The surface this antibody covers centers on one face of a helix in the LexA repressor from Planctomycetaceae, where aromatic and aliphatic side chains lie alongside a lysine. The binder is an Fv, made of a heavy variable domain (VH) and a light one (VL). Every structure and outcome here is computed rather than measured, so experiments might tell a different story.

Target sequence: MKRLTEKQKSILSFIRVYIAKMGYSPTVREIGNAFGMRSTNGVSDHLKALERKGRLKRIETMPRGIELVEVPLKLRFCGVVE

Starting Fv: VH: QVQLVQSGAEVKKPGASVKVSCKASGYNITSYDTNWMRQAPGQGLEWMGWISLFINLKKYADKFQGRVTFTLDTSISTAYMELSRLRSDDTAVYYCARSSRPEPILDYWGQGTLVTVSS VL: DVVMTQSPLSLPVTLGQPASISCRSSQSLVDSKGNSKLHWYLQKPGQSPQLLIYKGSNRASGVPDRFSGSGSGTDFTLKISRVEAEDVGVYYCMQHSQYPYTFGQGTKLEIK

In silico complex, binder last:
């Protein structure tokens, strides 16, 4: 698994908790508001990076189209994920 | 150590509002969610809702929607619950409790605040 | 709303004897991954509630091992292997499978 930046770790954690508590994913605007990002372009760039790194899938035409990718247990035991 | 200290008892008339404070110590209030419950005299516990800075959302139980507001002041590590348009059946002990994320495991509770609503 | 039904509502117990408290939900509390969305709390006389058991069977920090939780689906049980004087109070189960979160009516444990 590719290494995440600290910002990307935080965004991924926000998305995970949001889905767990609400039953649906946050919007790009909601992520931006949570992280003090005035432009959705910056949020979209981080989401694209997370998608490239295999941590989520995204349907950009859906406002709530983020889906988390589950990390395999074998990679966790090797310490790659953490 | 982890502690939640609530404001003192209040006596209110029907139609008034009450604001209960819940001061957190021994942990970072932004790292946990805050839940509010109440317990009418001689009755069981009732969940009122939660506030989460982590996901920047509040959730209210439907029966309180429109009458309750949760806020936080992180500069003084204090959560607030305000209940408006009070009725006599709002007489209860009100509790704050912190919860882990995402599971609402209420591991530490405030001491409770008695709110009495009488005409 | 998910209704949580506890039994018995009143539980007089002889010191040193076992006690068992049942909690039944109107809907399954187990998620697709098998996690139980149910917790147990104790409210001692004159105190606020305190966490005893989380996720059906896990003891909270500082809770003696004479307390255990079990069950799945809609039926959950809290057991105390040997009741002590400090166990007096009202026991509540709580679900968070659906909003609003709901508690059982409470089971008052007393030493007879």
């Amino acid at each position: 698994m590719k290494r995440l930046t600290e910002k990307q770790k935080s965004i991924l954690s926000f998305i995970r908790v949001y889905i767990a508590k609400m039953g649906y994913s946050p919007t790009v605007r909601e992520i931006g508001n949570a992280f003090g990002m005035r432009s959705t372009n910056g949020v979209s760039d981080h989401l694209k990076a997370l998608e490239r790194k295999g941590r989520l899938k995204r349907i950009e035409t859906m406002p709530r189209g983020i889906e988390l990718v589950e990390v395999p247990l074998k990679l966790r035991f090797c310490g790659v994920v953490e | 150590q982890v502690q939640l200290v609530q404001s003192g008892a209040e006596v209110k008339k029907p139609g008034a509002s009450v604001k209960v404070s819940c001061k957190a110590s021994g942990y970072n209030i932004t790292s946990y969610d805050t839940n509010w419950m109440r317990q009418a005299p001689g009755q069981g516990l009732e969940w009122m809702g939660w506030i989460s800075l982590f996901i920047n959302l509040k959730k209210y139980a439907d029966k309180f929607q429109g009458r309750v507001t949760f806020t936080l002041d992180t500069s003084i590590s204090t959560a607030y619950m305000e209940l408006s348009r009070l009725r006599s059946d709002d007489t209860a002990v009100y509790y704050c409790a912190r919860s882990s994320r995402p599971e609402p495991i209420l591991d530490y509770w405030g001491q409770g605040t008695l709110v009495t609503v009488s005409s | 709303d998910v209704v949580m039904t506890q039994s018995p509502l009143s539980l007089p117990v002889t010191l040193g004897q076992p006690a068992s408290i049942s909690c039944r939900s109107s809907q399954s509390l187990v998620d697709s991954k098998g996690n139980s969305k149910l917790h147990w709390y104790l409210q001692k006389p004159g105190q606020s509630p305190q966490l005893l058991i989380y996720k059906g069977s896990n003891r909270a920090s500082g809770v003696p091992d004479r307390f255990s939780g079990s069950g799945s689906g809609t039926d959950f049980t809290l057991k105390i292997s040997r009741v002590e004087a400090e166990d007096v109070g009202v026991y509540y189960c709580m679900q968070h499978s659906q909003y609003p979160y709901t508690f059982g009516q409470g089971t008052k444990l007393e030493i007879k």

Residues are numbered sequentially along each chain, not by an antibody scheme, and those without a VH or VL label belong to the target.

In the starting design, CDR-H2 does most of the packing: VH Trp50, VH Phe54, VH Ile55 and VH Leu57 together cover the target's Ser13, Phe14, Val17, Tyr18, Lys21 and Met22. From CDR-H3, VH Arg101 rests against Val17 and VH Pro102 against Ala20. VH Asp33 forms a salt bridge with Lys21, whose backbone takes a hydrogen bond from VL Tyr99. Each variant is built on the best design so far, the incumbent, and compared with it.

## Variant 1: VH positions 50 and 54

Relative to the incumbent, VH Trp50→Tyr together with VH Phe54→Met greatly weakens the predicted association with the target. The original tryptophan lies against Lys21 and Met22, and the phenylalanine against Ser13, Phe14 and Val17. The variant has no reliable pose, so its contacts are unknown. Shrinking one ring system and removing another may cost too much packing, but the two effects cannot be separated.

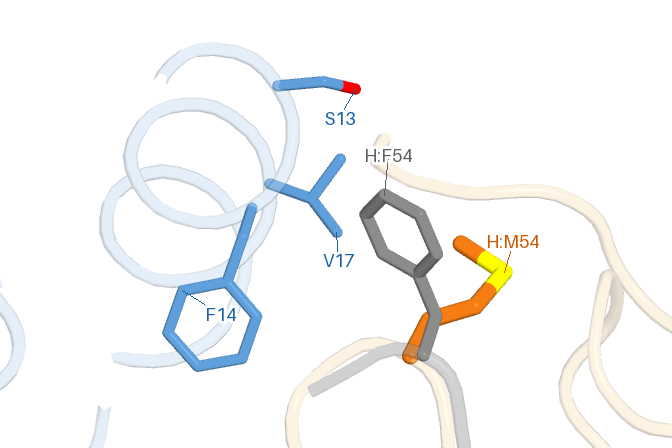
VH Phe54→Met is laid onto the earlier design's pose beside target Ser13, Phe14 and Val17, with the old side chain gray, the new one orange and target residues blue. Here and below, any dashes link polar atoms that lie close in one sampled model; the text counts only contacts that most of the models share.

## Variant 2: VH position 54

Consider VH Phe54→Val, which worsens predicted binding. Again the binder cannot be placed with confidence. Valine is hydrophobic too, but it is short and branches close to the backbone, so it probably cannot span the stretch of helix that the ring covers.

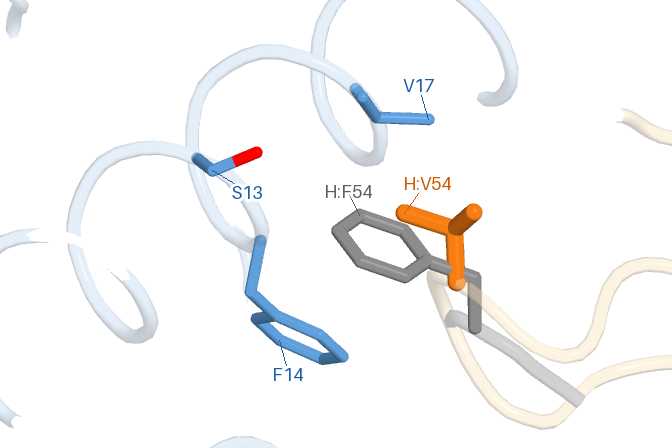
VH Phe54→Val is shown with target Ser13, Phe14 and Val17.

## Variant 3: VL position 33

The computed affinity conferred by VL Lys33→Asn roughly equals that of the incumbent. Neither side chain keeps up a contact with the target from this CDR-L1 position, which fits the lack of effect. The starting design stays.

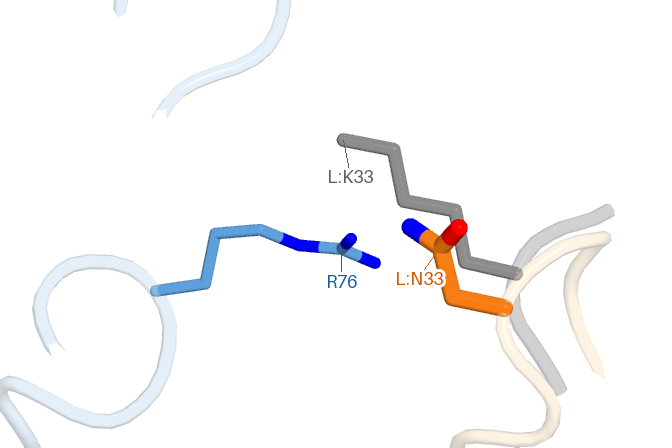
VL Lys33→Asn appears near target Arg76, with the old binder laid onto the new pose.

## Variant 4: VH position 101

With VH Arg101→Phe present, the binder's hold on the target is expected to tighten. The phenylalanine keeps the arginine's contact with Val17 and also reaches Cys78, in a loop near the end of the target sequence. The pose shifts, bringing VH Tyr32 against Gly79. The gain could come from the added packing or from removing a positive charge near Lys21. This variant becomes the incumbent.

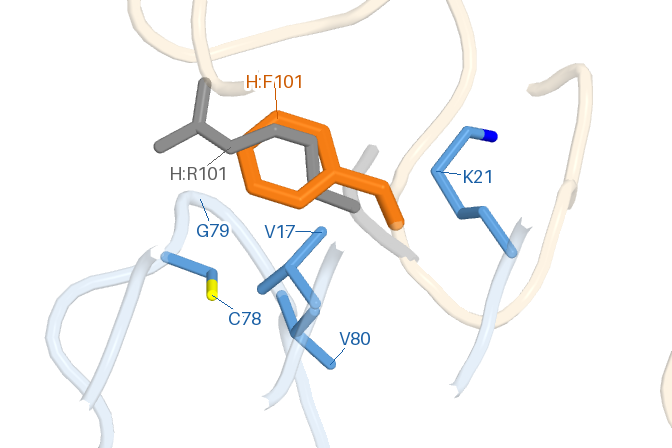
VH Arg101→Phe is shown among target Val17, Lys21, Cys78, Gly79 and Val80.

## Variant 5: VH position 54

VH Phe54→Val, compared with the new incumbent, is predicted to reduce affinity for the target. This time there is a pose to inspect, and the valine makes no lasting contact where the ring meets Ser13, Phe14 and Val17. The binder shifts so that VH Phe101 and VH Pro102 lean on Lys21, with the proline's backbone accepting a hydrogen bond from it. Meanwhile VH Tyr32 leaves Gly79 and VH Leu57 leaves Met22. The new contacts apparently do not cover the losses.

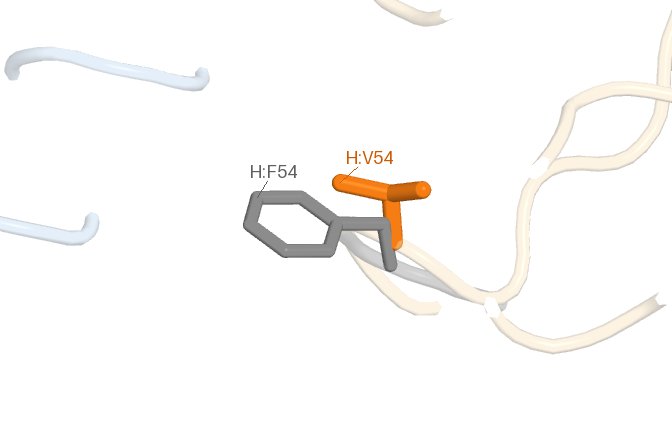
VH Phe54→Val is shown with the old binder laid onto the new pose and no target residue near enough to draw.

## Variant 6: VH position 101

Relative to the incumbent, VH Phe101→Asn leaves the modelled association essentially unchanged. Asparagine still touches Val17 and trades Cys78 for a hydrogen bond to Lys21. In the shifted pose, VL Lys33 gains a salt bridge to Glu70, while VH Tyr32 loses Gly79 and VH Pro102 loses Ala20.

Since a small polar residue does about as well as a ring, the earlier gain here may owe more to losing arginine than to gaining an aromatic. VH Phe101 is retained.

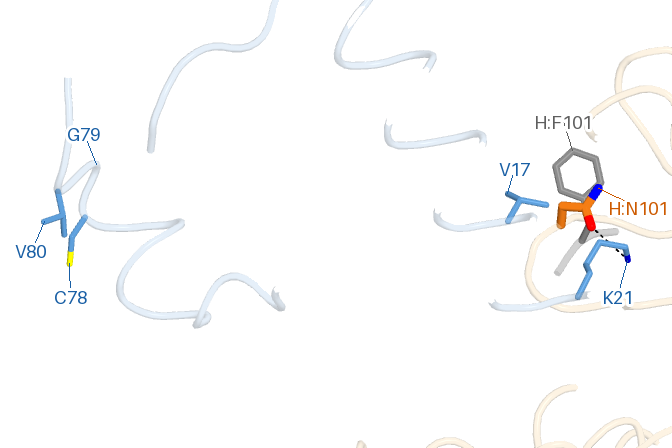
VH Phe101→Asn is shown among target Val17, Lys21, Cys78, Gly79 and Val80.

## Variant 7: VH position 31

Consider VH Ser31→Lys, which makes computed binding worse. This CDR-H1 serine only grazes Gly79, and the lysine finds no stable partner. A salt bridge appears elsewhere, between VL Lys33 and Glu70. The contacts do not account for the decline.

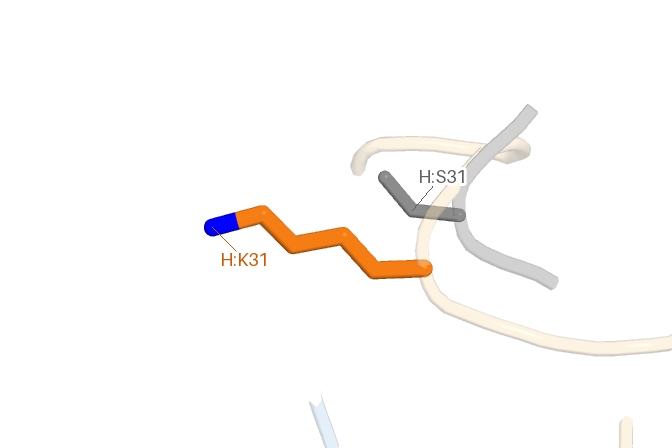
VH Ser31→Lys is shown with no target residue close enough to draw.

## Variant 8: VH position 33

The predicted affinity with VH Asp33→Glu is about equal to the incumbent's. Glutamate is longer by a methylene but keeps the salt bridge from CDR-H1 to Lys21. That lysine also picks up packing from VH Pro102 and a hydrogen bond from VL Tyr101, without a clear net benefit. Either acid seems to serve, and the aspartate stays.

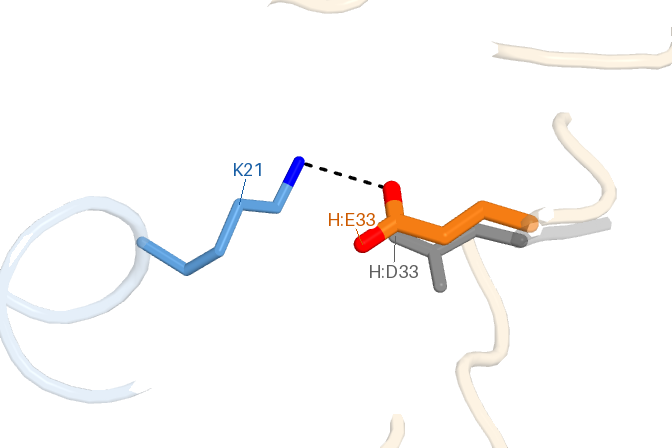
VH Asp33→Glu is shown beside target Lys21.

## Variant 9: VH position 33

Once VH Asp33→Trp is present, the binder's hold is expected to loosen drastically. No trustworthy pose emerges. Tryptophan removes the charge that pairs with Lys21 and puts a bulky ring system in its place. Given that glutamate is tolerated, the lost salt bridge is a likely cause, though crowding may contribute.

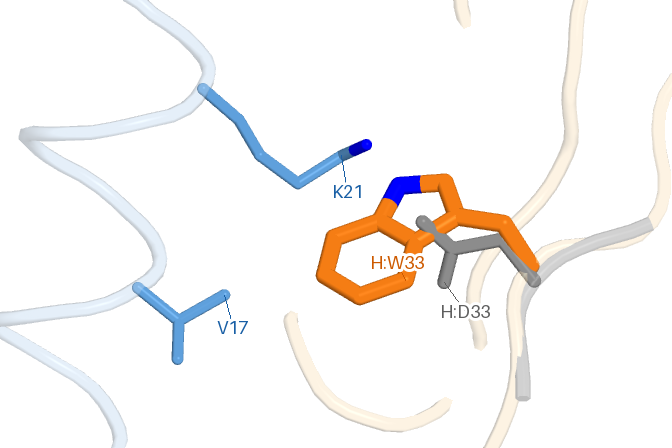
VH Asp33→Trp is laid onto the earlier design's pose, next to target Val17 and Lys21.

## Variant 10: VH position 54

The binder with VH Phe54→Glu falls far short of the incumbent in predicted binding, and its placement on the target is uncertain. In the incumbent's pose, a carboxylate here would face Phe14 and Val17. Stripping water from a charge is costly, and those nonpolar side chains would presumably offer little in return.

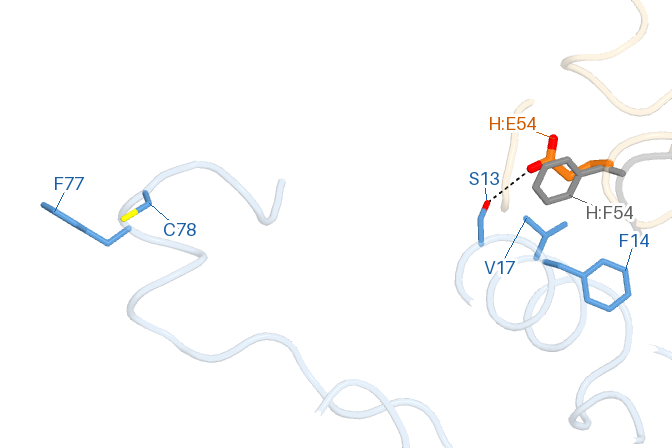
VH Phe54→Glu is shown with target Ser13, Phe14, Val17, Phe77 and Cys78.

## Variant 11: VL position 101

VL Tyr101→Asp, compared with the incumbent, is predicted to reduce affinity sharply. The CDR-L3 tyrosine only brushes Lys21, and the aspartate makes no persistent contact, so direct contacts hardly explain so large a loss. The ring may support neighboring loops where VH meets VL. Simply adding an acid in the vicinity of a lysine does not guarantee a salt bridge.

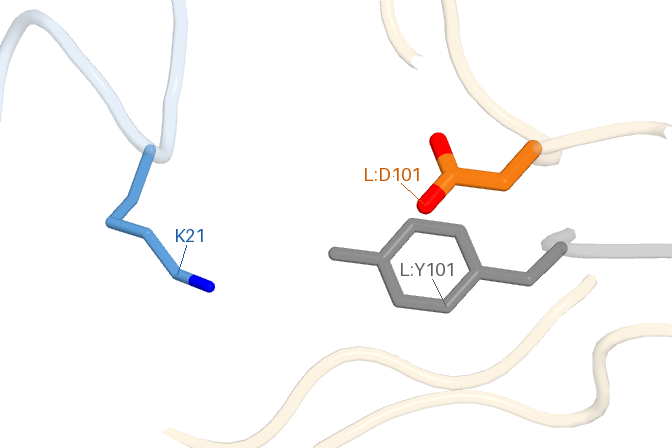
VL Tyr101→Asp is shown near target Lys21.

## Variant 12: VH position 50

Relative to the incumbent, VH Trp50→Asn severely weakens the computed association and leaves no dependable pose. Tryptophan offers a broad, flat surface to Met22 and Lys21, whose side chain is hydrocarbon up to its charged tip. Asparagine is probably too small and polar to do that job, a reading consistent with the earlier paired variant that also gives up this tryptophan.

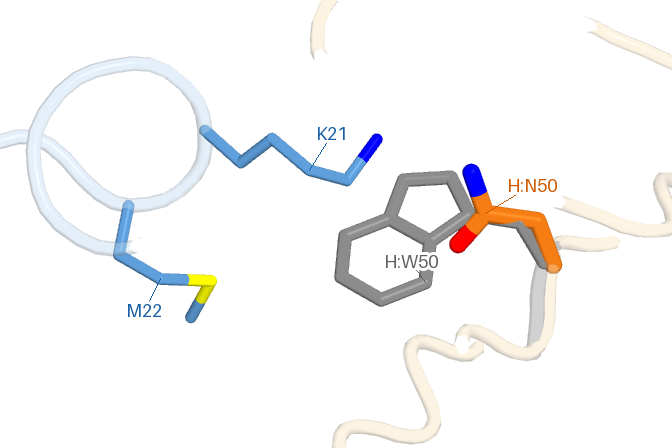
VH Trp50→Asn is laid onto the earlier design's pose, beside target Lys21 and Met22.

## Variant 13: VH position 54

Consider VH Phe54→Trp, which greatly worsens modelled binding. The side chain remains aromatic, yet the variant has no convincing pose to replace the fit against Ser13, Phe14 and Val17. With both the smaller valine and the larger tryptophan losing ground, this site appears to select for shape as well as hydrophobicity.

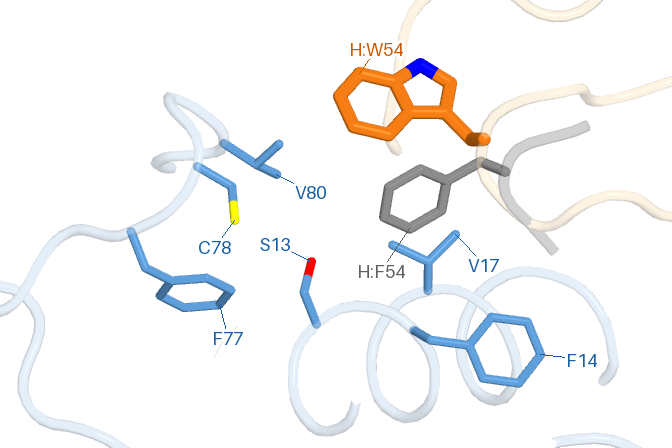
VH Phe54→Trp is shown with target Ser13, Phe14, Val17, Phe77, Cys78 and Val80.

## Variant 14: VH positions 32 and 55

The predicted affinity conferred by VH Tyr32→Asn plus VH Ile55→Tyr trails the incumbent's by a wide margin. The asparagine gives up the contact with Gly79. Where the isoleucine nestles among Phe14, Val17, Tyr18 and Lys21, the new tyrosine meets only Ser13 and Phe14. The pose moves, with VH Phe54 losing Ser13 and VH Phe101 meeting Lys21. Either replacement, or both, could be responsible.

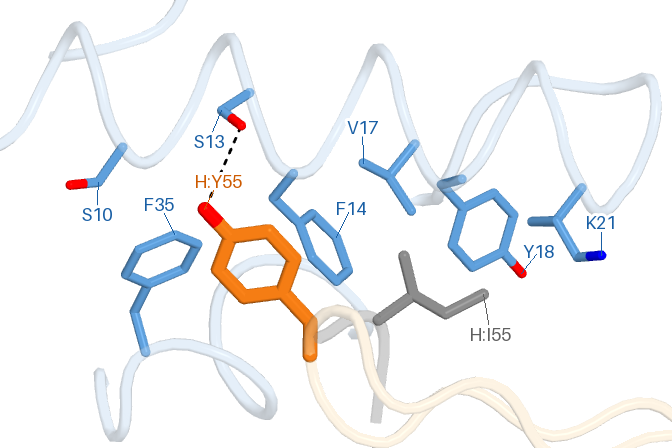
VH Ile55→Tyr is shown with target residues including Ser13, Phe14, Val17, Tyr18 and Lys21.

## Variant 15: VH positions 54 and 100

With VH Phe54→Tyr and VH Ser100→Met both present, the binder's hold is predicted to loosen greatly. The tyrosine hydrogen-bonds to Ser13 and still touches Val17, but no longer lies against Phe14. In CDR-H3, neither the serine nor the methionine engages the target consistently. The new hydrogen bond may be a poor trade for the lost packing, although an indirect effect of the methionine cannot be excluded.

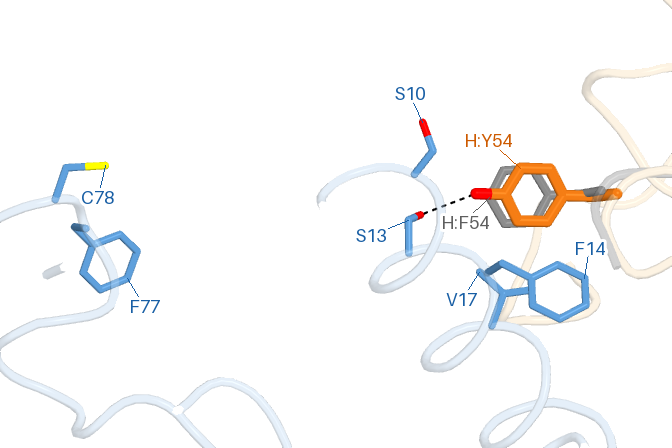
VH Phe54→Tyr is shown with target Ser10, Ser13, Phe14, Val17, Phe77 and Cys78.

## Variant 16: VH position 55

The binder with VH Ile55→Phe is predicted to underperform the incumbent badly. The ring touches the same residues as the isoleucine: Phe14, Val17, Tyr18 and Lys21. Its neighbor VH Phe54, however, comes away from Ser13 and Val17, while VH Pro102 gains contact with Val17 and Lys21. The extra bulk seems to displace the adjacent ring, a reminder to look beyond the replaced residue.

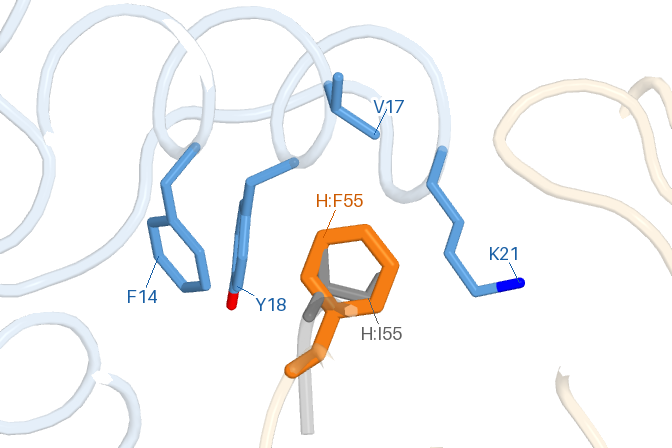
VH Ile55→Phe is shown among target Phe14, Val17, Tyr18 and Lys21.

## Variant 17: VH position 103 and VL position 33

VH Glu103→Ile with VL Lys33→Asn, compared with the incumbent, is predicted to enhance affinity. The CDR-H3 glutamate has no regular partner, whereas the isoleucine lies against Val81 and Glu82 and forms a backbone-to-backbone hydrogen bond with Val81. Elsewhere, VH Ser100 meets Val81, VH Phe101 meets Gly79 and VH Asn56 meets Ala34.

The VL position remains out of contact, and the same replacement is neutral alone in the starting design, so the VH change is the likelier source of the gain. It plausibly removes repulsion from Glu82 while giving Val81 a nonpolar partner. Both replacements pass into the new incumbent.

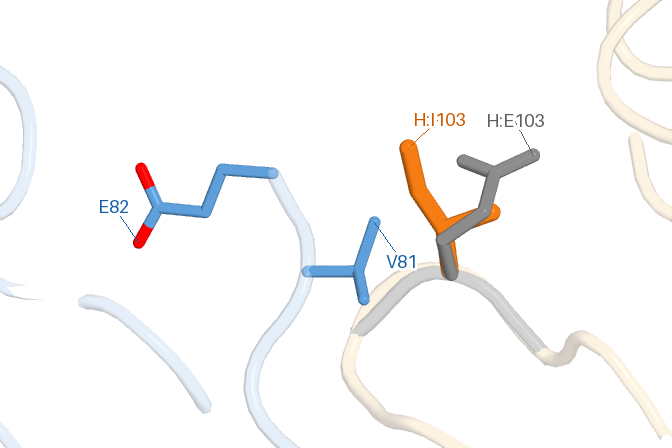
VH Glu103→Ile is shown beside target Val81 and Glu82.

## Variant 18: VH position 57

Relative to the incumbent, VH Leu57→Arg strengthens the predicted association. Arginine preserves the leucine's packing against Tyr18 and Met22 and adds hydrogen bonds to Tyr18 and Tyr24. Its long stem and polar tip seem well matched to tyrosines, which offer both rings and hydroxyls. VH Ile55 also reaches Met22, while VH Asn56 loses Ala34 and VH Phe101 loses its packing against Gly79. The replacement is kept.

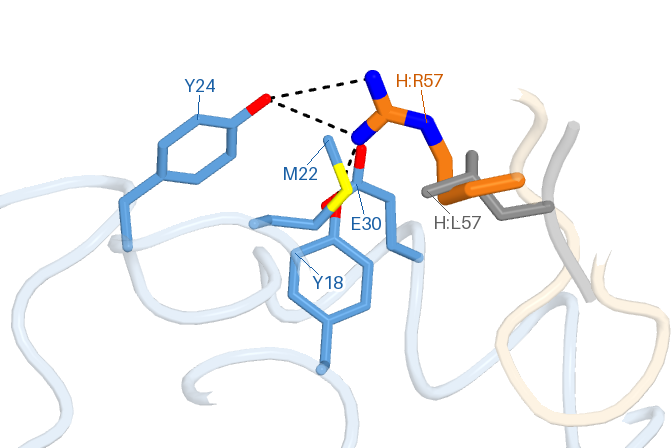
VH Leu57→Arg is shown with target Tyr18, Met22, Tyr24 and Glu30.

## The final design and what the target wants

The best design carries VH Leu57→Arg, VH Arg101→Phe, VH Glu103→Ile and VL Lys33→Asn. Its predicted binding is far better than the starting design's, and its interface is modelled with confidence.

Final Fv: VH: QVQLVQSGAEVKKPGASVKVSCKASGYNITSYDTNWMRQAPGQGLEWMGWISLFINRKKYADKFQGRVTFTLDTSISTAYMELSRLRSDDTAVYYCARSSFPIPILDYWGQGTLVTVSS VL: DVVMTQSPLSLPVTLGQPASISCRSSQSLVDSNGNSKLHWYLQKPGQSPQLLIYKGSNRASGVPDRFSGSGSGTDFTLKISRVEAEDVGVYYCMQHSQYPYTFGQGTKLEIK

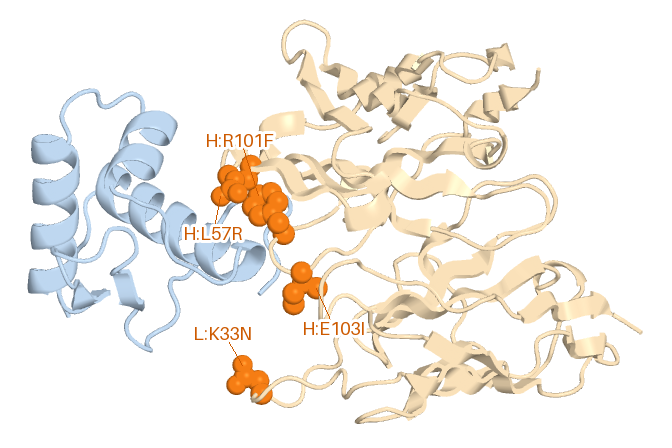
The whole final complex is shown with the target pale blue, the binder pale orange and the side chains that differ from the start as orange spheres.

On the target's helix, the predictions favor closely fitted hydrophobic side chains: tryptophan at VH 50, phenylalanine at VH 54 and isoleucine at VH 55. They favor an acid at VH 33 to pair with Lys21, whose backbone stays bonded to VL Tyr99, and arginine at VH 57 to combine packing with hydrogen bonds to Tyr18 and Tyr24.

Along the target loop from Phe77 to Glu82, they favor uncharged residues in CDR-H3: isoleucine at VH 103, and phenylalanine at VH 101, where asparagine does about as well in an earlier design. In the final model, these two positions hydrogen-bond backbone to backbone with the loop, at Gly79 and Val81, while VH Ser31, VH Tyr32, VH Ser100, VH Pro102 and VH Ile105 add packing.

The predictions argue against shrinking, enlarging or charging VH 54, putting a ring at VH 55 or VH 33, and placing a small polar residue at VH 50. They also disfavor lysine at VH 31 and aspartate at VL 101, so even a residue in only glancing contact with the target may not be free to change.